User: The target is the protein component of bacterial ribonuclease P, the enzyme that trims the 5′ ends of precursor tRNAs.

Its sequence is: MILRTHRFHGHNSLNFVYAKGSSFRASNMSLRVVLNQRRQAYRCAVVVSKKTSKSAVVRNRIRRRIFEQIRLNGEKIQKPWDIVVTVHSDQVAQVTSDELNTTLKKLLLQAGVLE

The starting design, a 94-residue minibinder, is: ESLLLRLLKEAFNLVDELYNRFEEEMSDDLADQAINAALVLHLDIRKLRKAEEAGEELFSEEEFERKERHYRSIVRKLENAKSASEFIAVANEV

Folding the sequences together gives this model.
Amino acid sequence: MILRTHRFHGHNSLNFVYAKGSSFRASNMSLRVVLNQRRQAYRCAVVVSKKTSKSAVVRNRIRRRIFEQIRLNGEKIQKPWDIVVTVHSDQVAQVTSDELNTTLKKLLLQAGVLE
Amino acid sequence: ESLLLRLLKEAFNLVDELYNRFEEEMSDDLADQAINAALVLHLDIRKLRKAEEAGEELFSEEEFERKERHYRSIVRKLENAKSASEFIAVANEV
Repeated sequence: MILRTHRFHGHNSLNFVYAKGSSFRASNMSLRVVLNQRRQAYRCAVVVSKKTSKSAVVRNRIRRRIFEQIRLNGEKIQKPWDIVVTVHSDQVAQVTSDELNTTLKKLLLQAGVLE
Repeated sequence: ESLLLRLLKEAFNLVDELYNRFEEEMSDDLADQAINAALVLHLDIRKLRKAEEAGEELFSEEEFERKERHYRSIVRKLENAKSASEFIAVANEV
């Protein structure tokens, strides 16, 4: 599980990401990122709404799966990126780990987050 | 600004306040659930605010009333939450 120090919330942090960040899209999820040079390490948040799944268990599974993939790529995230992943499909709960990694890694590479 | 927008903002502020209050009592998994609720509310607030500024209607009258009842209930439950367990139960209704 990704460390709490690599997670964020709060209205000002979210406003910064959505005001200044850049978005990248796949069919089942999207990524919004911005560099926060006031920090020393990346932070990540994962959004799964009730529109995506009415089951809290499913939503929590999706978030945990995505946080684990971010953690596994963490050594390649060498700048203090603020990262928001928004999930649009509950299929993310059921796809293989390889498929999830491929999708997320592609978005992170497109965003310039992985070094 | 609409009643729904005010309810969403109040819910967000309460989730943020309760997260800070119960932070040390929550496991990483519970903290994730609270963070998810805050993020969903933030995105809903942005979407509704943008639509209202543009003069666009996102919801039918019936949908608007249903959402108002829902978030009025959420706000009431958050105001009355006395434990991390109660807080997280409400956060999962968002």

What is the site like?

Advisor: It spans the target's N-terminal loop, helical residues such as Leu14, Tyr18 and Arg63, and a strand containing Val47, mixing basic side chains with hydrophobic ones. The starting binder has no reliable pose. Every structure and outcome here is a computed prediction, not a laboratory measurement.

User: Each round puts a mutation into the binder that is the running best. Does tyrosine in place of His42 gain or lose affinity?

Advisor: It gains predicted affinity and becomes the running best. The binder now adopts a defined pose. Tyr42, on its second helix, lies against the target's Leu14, Asn15 and Tyr18 and hydrogen bonds to the side chain and backbone of Asn15. A larger ring with a hydroxyl plausibly suits this partly greasy, partly polar patch.

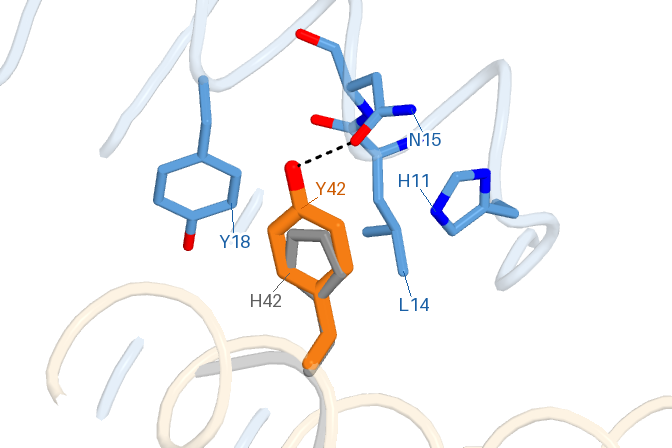
Tyrosine in place of His42, with the old side chain gray, the new one orange, and the target's His11, Leu14, Asn15 and Tyr18 blue. These views use one predicted model apiece and draw its polar contacts as dashes; only those that persist from model to model count as bonds in the text.

User: With tyrosine in place of Ala31, how does the binder compare?

Advisor: It is predicted to bind comparably, so Ala31 stays. Alanine only grazes the target's Arg4, while tyrosine rests on Arg7 and hydrogen bonds to the Phe8 backbone. However, the binder's Ile35 leaves Arg7, and its Glu23 and Met26 lose backbone hydrogen bonds to Arg4. Gains and losses seem to cancel.

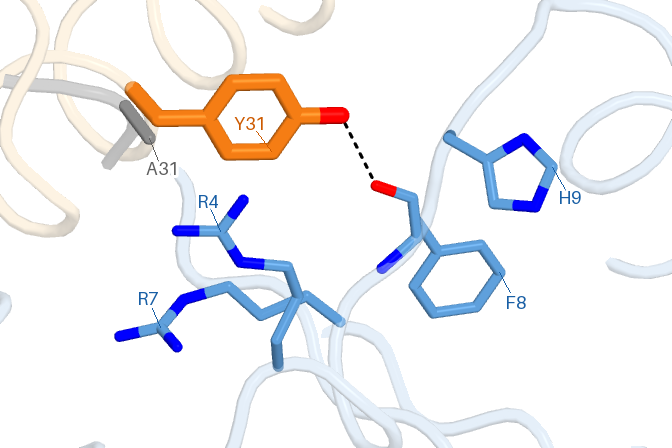
Tyrosine in place of Ala31, near the target's Arg4, Arg7, Phe8 and His9.

User: Evaluate lysine in place of Tyr42: better, worse or equivalent?

Advisor: A far worse binder, by prediction. Tyrosine's packing and hydrogen bonds around the target's Asn15 give way to no dependable pose at all. Neither lysine nor histidine settles the binder, which suggests a need for tyrosine's broad ring and reach.

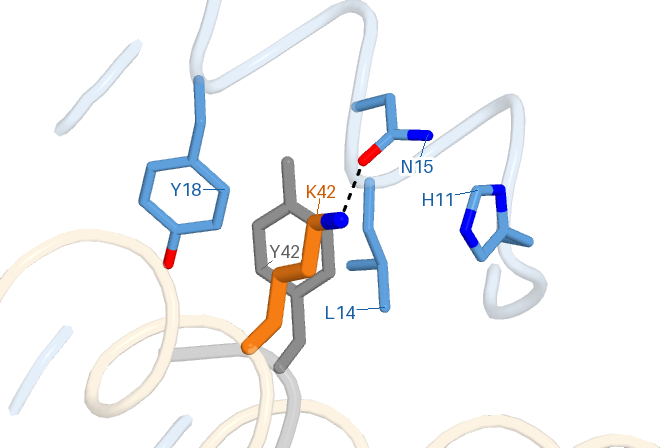
Lysine in place of Tyr42, beside the target's His11, Leu14, Asn15 and Tyr18.

User: Does isoleucine in place of Asp32 make a stronger binder?

Advisor: No, it is predicted to be much weaker. Asp32, on the second helix, touches the target's Phe67 and forms a salt bridge with Arg7. With isoleucine, the pose becomes uncertain. A bulky, branched hydrocarbon may fit poorly beside that charged group.

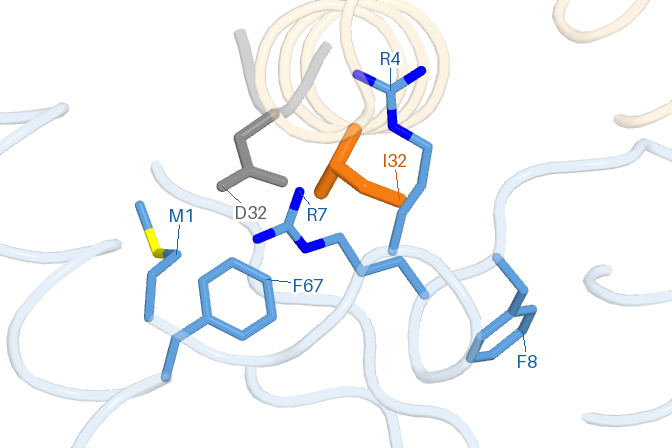
Isoleucine in place of Asp32, with the designs superimposed, near the target's Met1, Arg4, Arg7, Phe8 and Phe67.

User: Does serine in place of Asp32 gain or lose affinity?

Advisor: It gains a great deal in the model, and joins Tyr42 in the running best. Serine gives up the Arg7 salt bridge and Phe67 contact to sit against the target's Met1. The binder's Ala31 now meets Arg7, Asn36 meets Val47, and Glu24 pairs with Arg4, replacing links to Arg4 from Glu23, Met26 and Asp28. A small polar residue apparently lets the helix seat better.

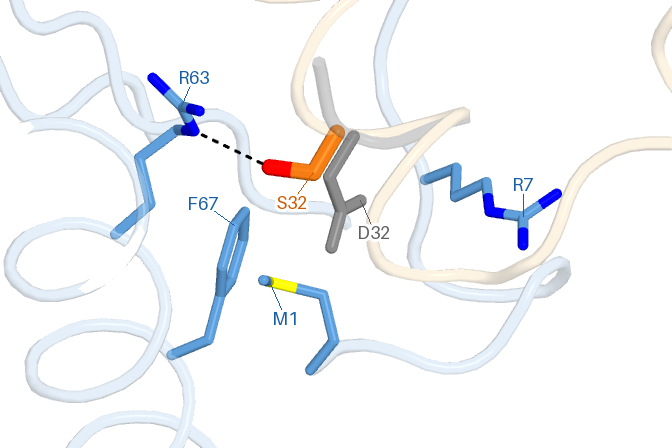
Serine in place of Asp32, among the target's Met1, Arg7, Arg63 and Phe67.

User: How does lysine in place of Leu39 compare with the running best?

Advisor: Its predicted binding is far worse. Leu39, midway along the second helix, nestles among the target's Leu14, Val47 and Val84. The lysine variant takes a different pose, with Lys39 against Tyr18. Burying a charge in that hydrophobic cluster is probably too costly.

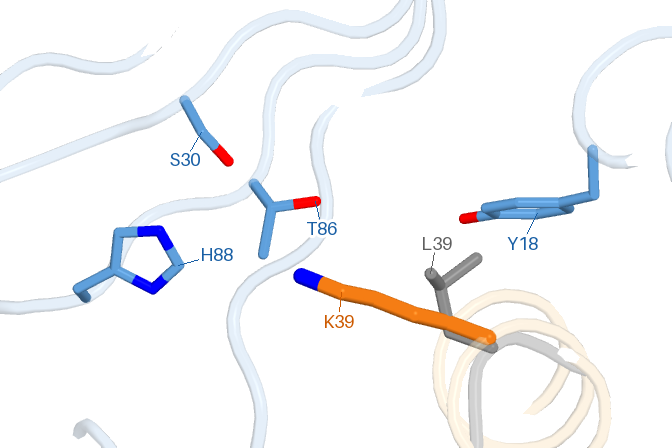
Lysine in place of Leu39, with the designs superimposed, near the target's Tyr18, Ser30, Thr86 and His88.

User: Is histidine in place of Ala31 better, worse or equivalent?

Advisor: Worse, according to the prediction. Alanine now rests on the target's Arg7, whereas histidine contacts and hydrogen bonds to Arg4. Hydrogen bonds to the target's His9 and His11 appear, but the binder's Glu24 and Asp28 lose their salt bridges and Phe12 leaves Leu14. That trade may explain it better than size, since tyrosine is tolerated in the earlier background.

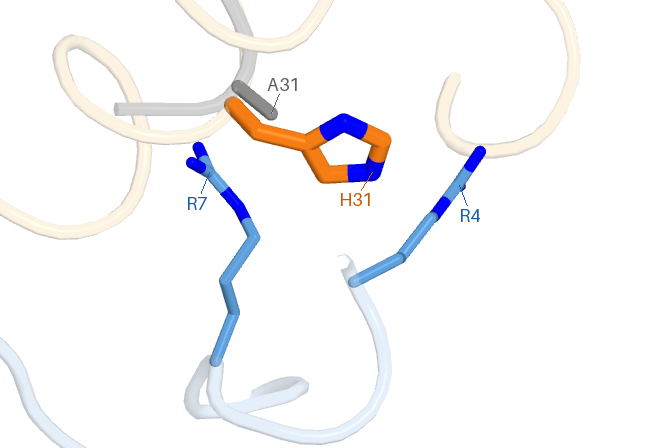
Histidine in place of Ala31, beside the target's Arg4 and Arg7.

User: Is the variant with aspartate in place of Asn20 a stronger binder?

Advisor: No, it is expected to bind about as well, and Asn20 stays. Both residues, on the first helix, merely brush the target's His9, so the added charge seems to have little to act on.

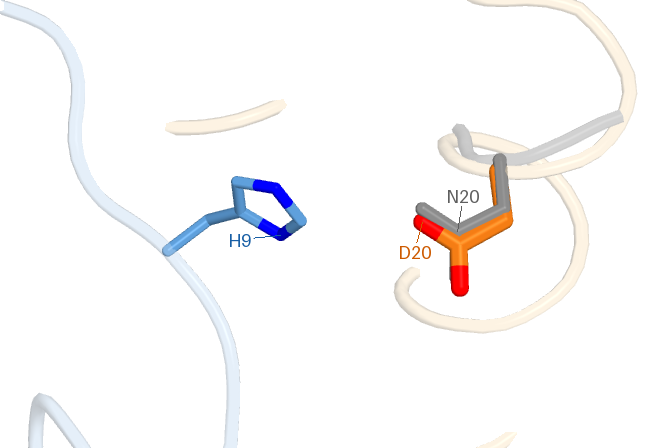
Aspartate in place of Asn20, near the target's His9.

User: Is affinity gained or lost with histidine in place of Arg46?

Advisor: Predicted affinity drops sharply. Arg46, farther along the second helix, lies against the target's Tyr18, though close to the like-charged Arg32. Histidine loses that packing and only skims Asn15. Reaching the aromatic ring appears to matter more than avoiding the repulsion.

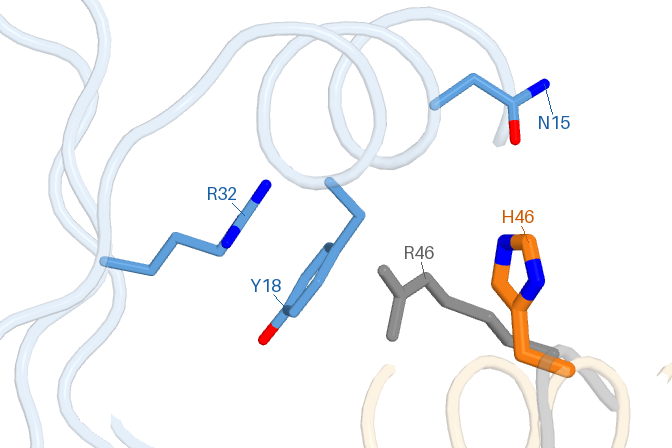
Histidine in place of Arg46, near the target's Asn15, Tyr18 and Arg32.

User: How does the binder fare with glutamine in place of Leu39?

Advisor: It binds far worse in the model. The pose changes, and glutamine packs and hydrogen bonds with the target's Tyr18 and Thr86 instead of filling leucine's spot among Leu14, Val47 and Val84. Taken with lysine, this suggests the cluster disfavors polar groups even without a charge.

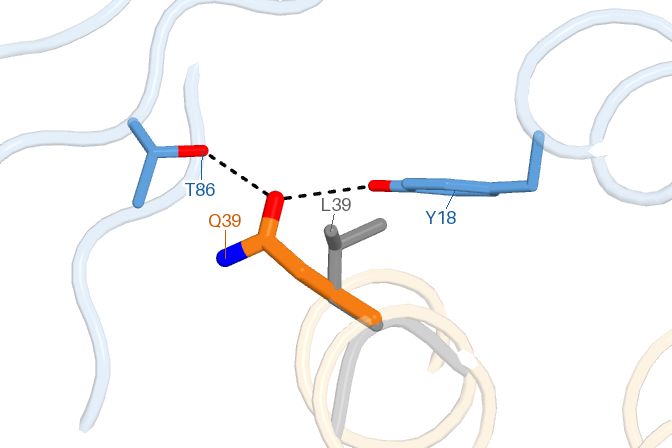
Glutamine in place of Leu39, with the designs superimposed, beside the target's Tyr18 and Thr86.

User: Evaluate alanine in place of Glu23: better, worse or equivalent?

Advisor: A worse binder, as computed. Glu23, on the first helix, only grazes the target's Arg4 and Arg7, and alanine just grazes Arg4. The binder's Gln33 gains contact with Asn60, but Glu24, Ala31 and Ser32 lose their holds on Arg4, Arg7 and Met1. The acid may help position this basic loop indirectly.

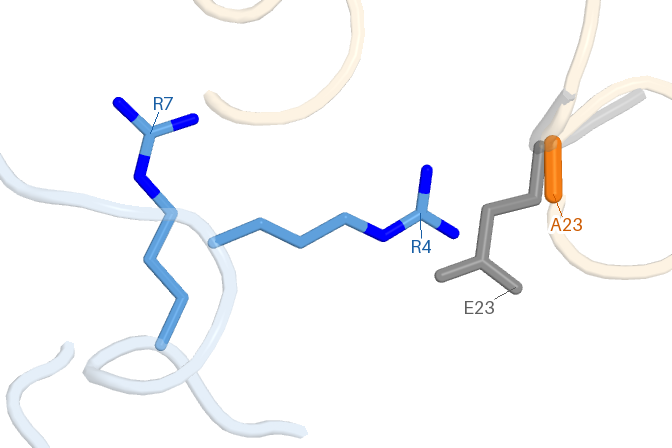
Alanine in place of Glu23, near the target's Arg4 and Arg7.

User: Does leucine in place of Val40 strengthen binding?

Advisor: No, predicted binding is much weaker. Val40, on the second helix, touches the target's Ser49. Leucine reaches Val47 as well, while the binder's Ser32 leaves Met1 and its Lys47 moves away from the like-charged Lys51. The extra bulk may nudge the helix out of place, though these contacts hardly explain so large a drop.

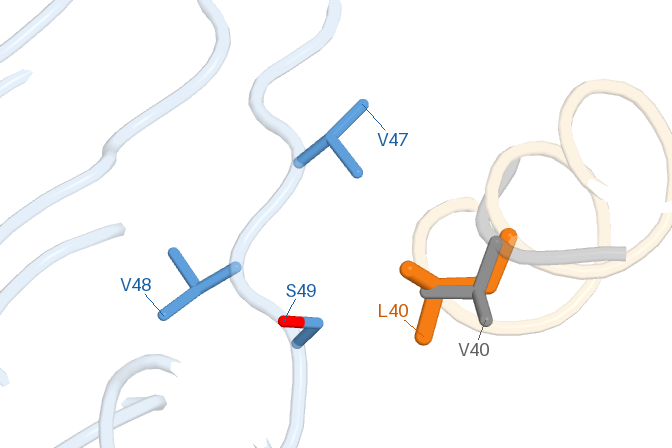
Leucine in place of Val40, beside the target's Val47, Val48 and Ser49.

User: Does valine in place of Asp29 gain or lose affinity?

Advisor: It loses heavily in the prediction. Asp29, early in the second helix, hydrogen bonds to the target's Asn60 and forms a salt bridge with Arg64. Valine can do neither and touches Met1 instead. The binder's Gln33 takes over bonding to Asn60, so the missing charge pair is the likely cost.

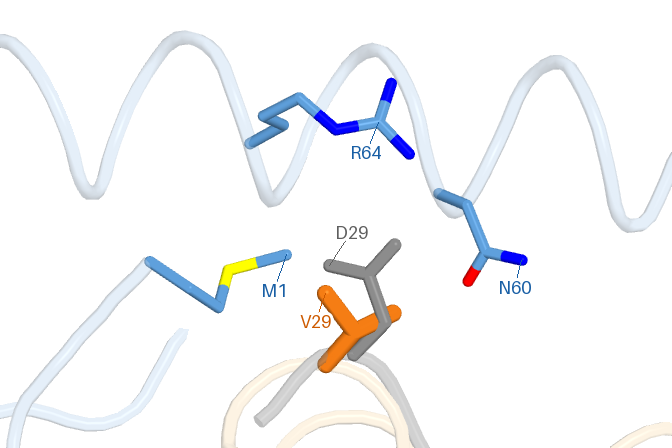
Valine in place of Asp29, near the target's Met1, Asn60 and Arg64.

User: With glutamate in place of Ser32, how does binding compare?

Advisor: It is predicted to be far worse. Glutamate keeps serine's contact with the target's Met1, and adds Phe67 and a salt bridge to Arg7. Yet the binder's Asp28 loses Met1 and Asn36 loses Val47. Serine outperforms aspartate, isoleucine and glutamate here, so smallness seems worth more than pairing with Arg7.

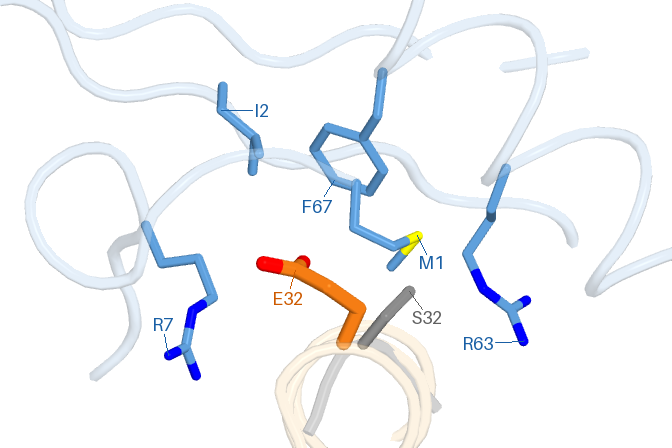
Glutamate in place of Ser32, among the target's Met1, Ile2, Arg7, Arg63 and Phe67.

User: Is arginine in place of Asn36 better, worse or equivalent?

Advisor: Far worse, by prediction. Asn36, on the second helix, fits against the target's Val47 and Arg63, hydrogen bonding to Arg63 and the Val48 backbone. With arginine, no trustworthy pose emerges. A long, positive side chain would probably crowd this spot and repel Arg63.

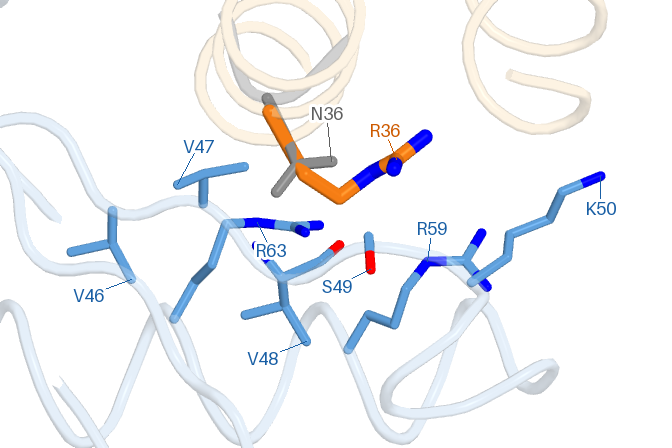
Arginine in place of Asn36, with the designs superimposed, near the target's Val47, Val48, Arg59 and Arg63.

User: Does glutamine in place of Leu43 give a stronger binder?

Advisor: No, a much weaker one in the model. Leu43, on the second helix, leans on the target's Tyr18, whereas glutamine finds no lasting partner. The pose shifts: the binder's Leu39 moves onto Tyr18 and its first helix gains contacts with Phe8 and His9, but Asp29 loses Arg64, and Asp28 and Ser32 lose Met1. Hydrophobic contact here probably keeps the helix in register.

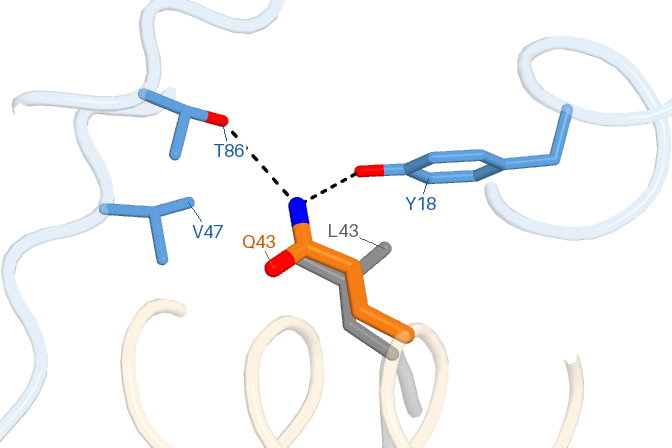
Glutamine in place of Leu43, near the target's Tyr18, Val47 and Thr86.

User: Is affinity gained or lost with alanine in place of Ile35?

Advisor: Predicted affinity is lost. Ile35, on the second helix, spans the target's Arg7 and His9, while alanine reaches only His9. Backbone hydrogen bonds to Arg4 form, but the binder's Phe12 leaves Leu14, Glu24 loses Arg4, and Asp28 loses Met1. Isoleucine's bulk likely steadies the target's loop.

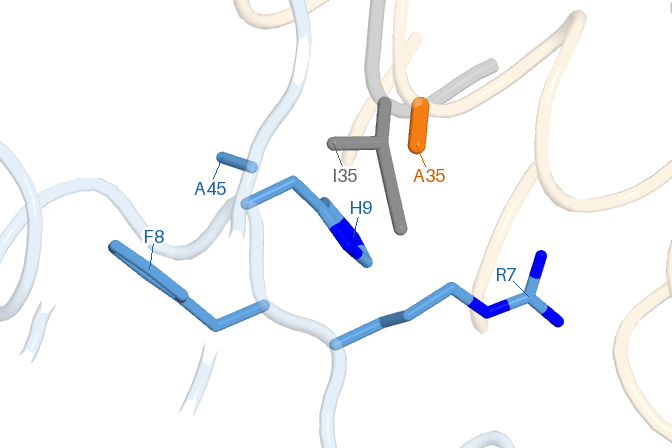
Alanine in place of Ile35, beside the target's Arg7, Phe8, His9 and Ala45.

User: Which design is best overall?

Advisor: The one carrying two mutations, tyrosine in place of His42 and serine in place of Asp32. It has a confidently modelled interface and is predicted to bind far better than the start.

Its sequence is: ESLLLRLLKEAFNLVDELYNRFEEEMSDDLASQAINAALVLYLDIRKLRKAEEAGEELFSEEEFERKERHYRSIVRKLENAKSASEFIAVANEV

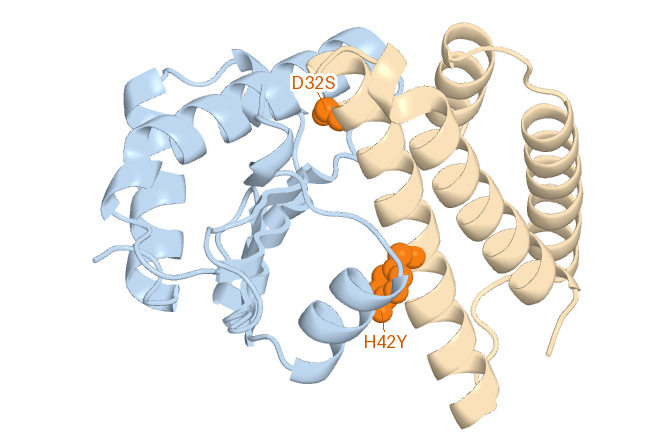
The final complex, with the target pale blue, the binder pale orange, and the changed side chains, Ser32 and Tyr42, as orange spheres.

User: What does this target want from a binder?

Advisor: The predictions favor an interface carried mainly by the binder's second helix. Hydrophobic Leu39 fills the target's Leu14, Val47 and Val84 cluster, and Ile35 covers Arg7 and His9. Tyr42, Leu43 and the long Arg46 gather around the target's Tyr18, with Tyr42 also hydrogen bonding to Asn15.

They also favor compact binder residues where space seems tight: serine at 32, valine at 40, and asparagine at 36 for its hydrogen bonds. Acids suit the basic margins, with the binder's Glu24, Asp28 and Asp29 pairing with the target's Arg4, Arg7 and Arg64, and Glu23 nearby.

The changes they disfavor in the binder are polar residues at 39 or 43, larger ones at 32, 36 or 40, shorter ones at 35 or 46, lysine or histidine at 42, histidine at 31, and loss of the acid at 23 or 29. An added contact seems to help only when the rest of the helix stays well seated.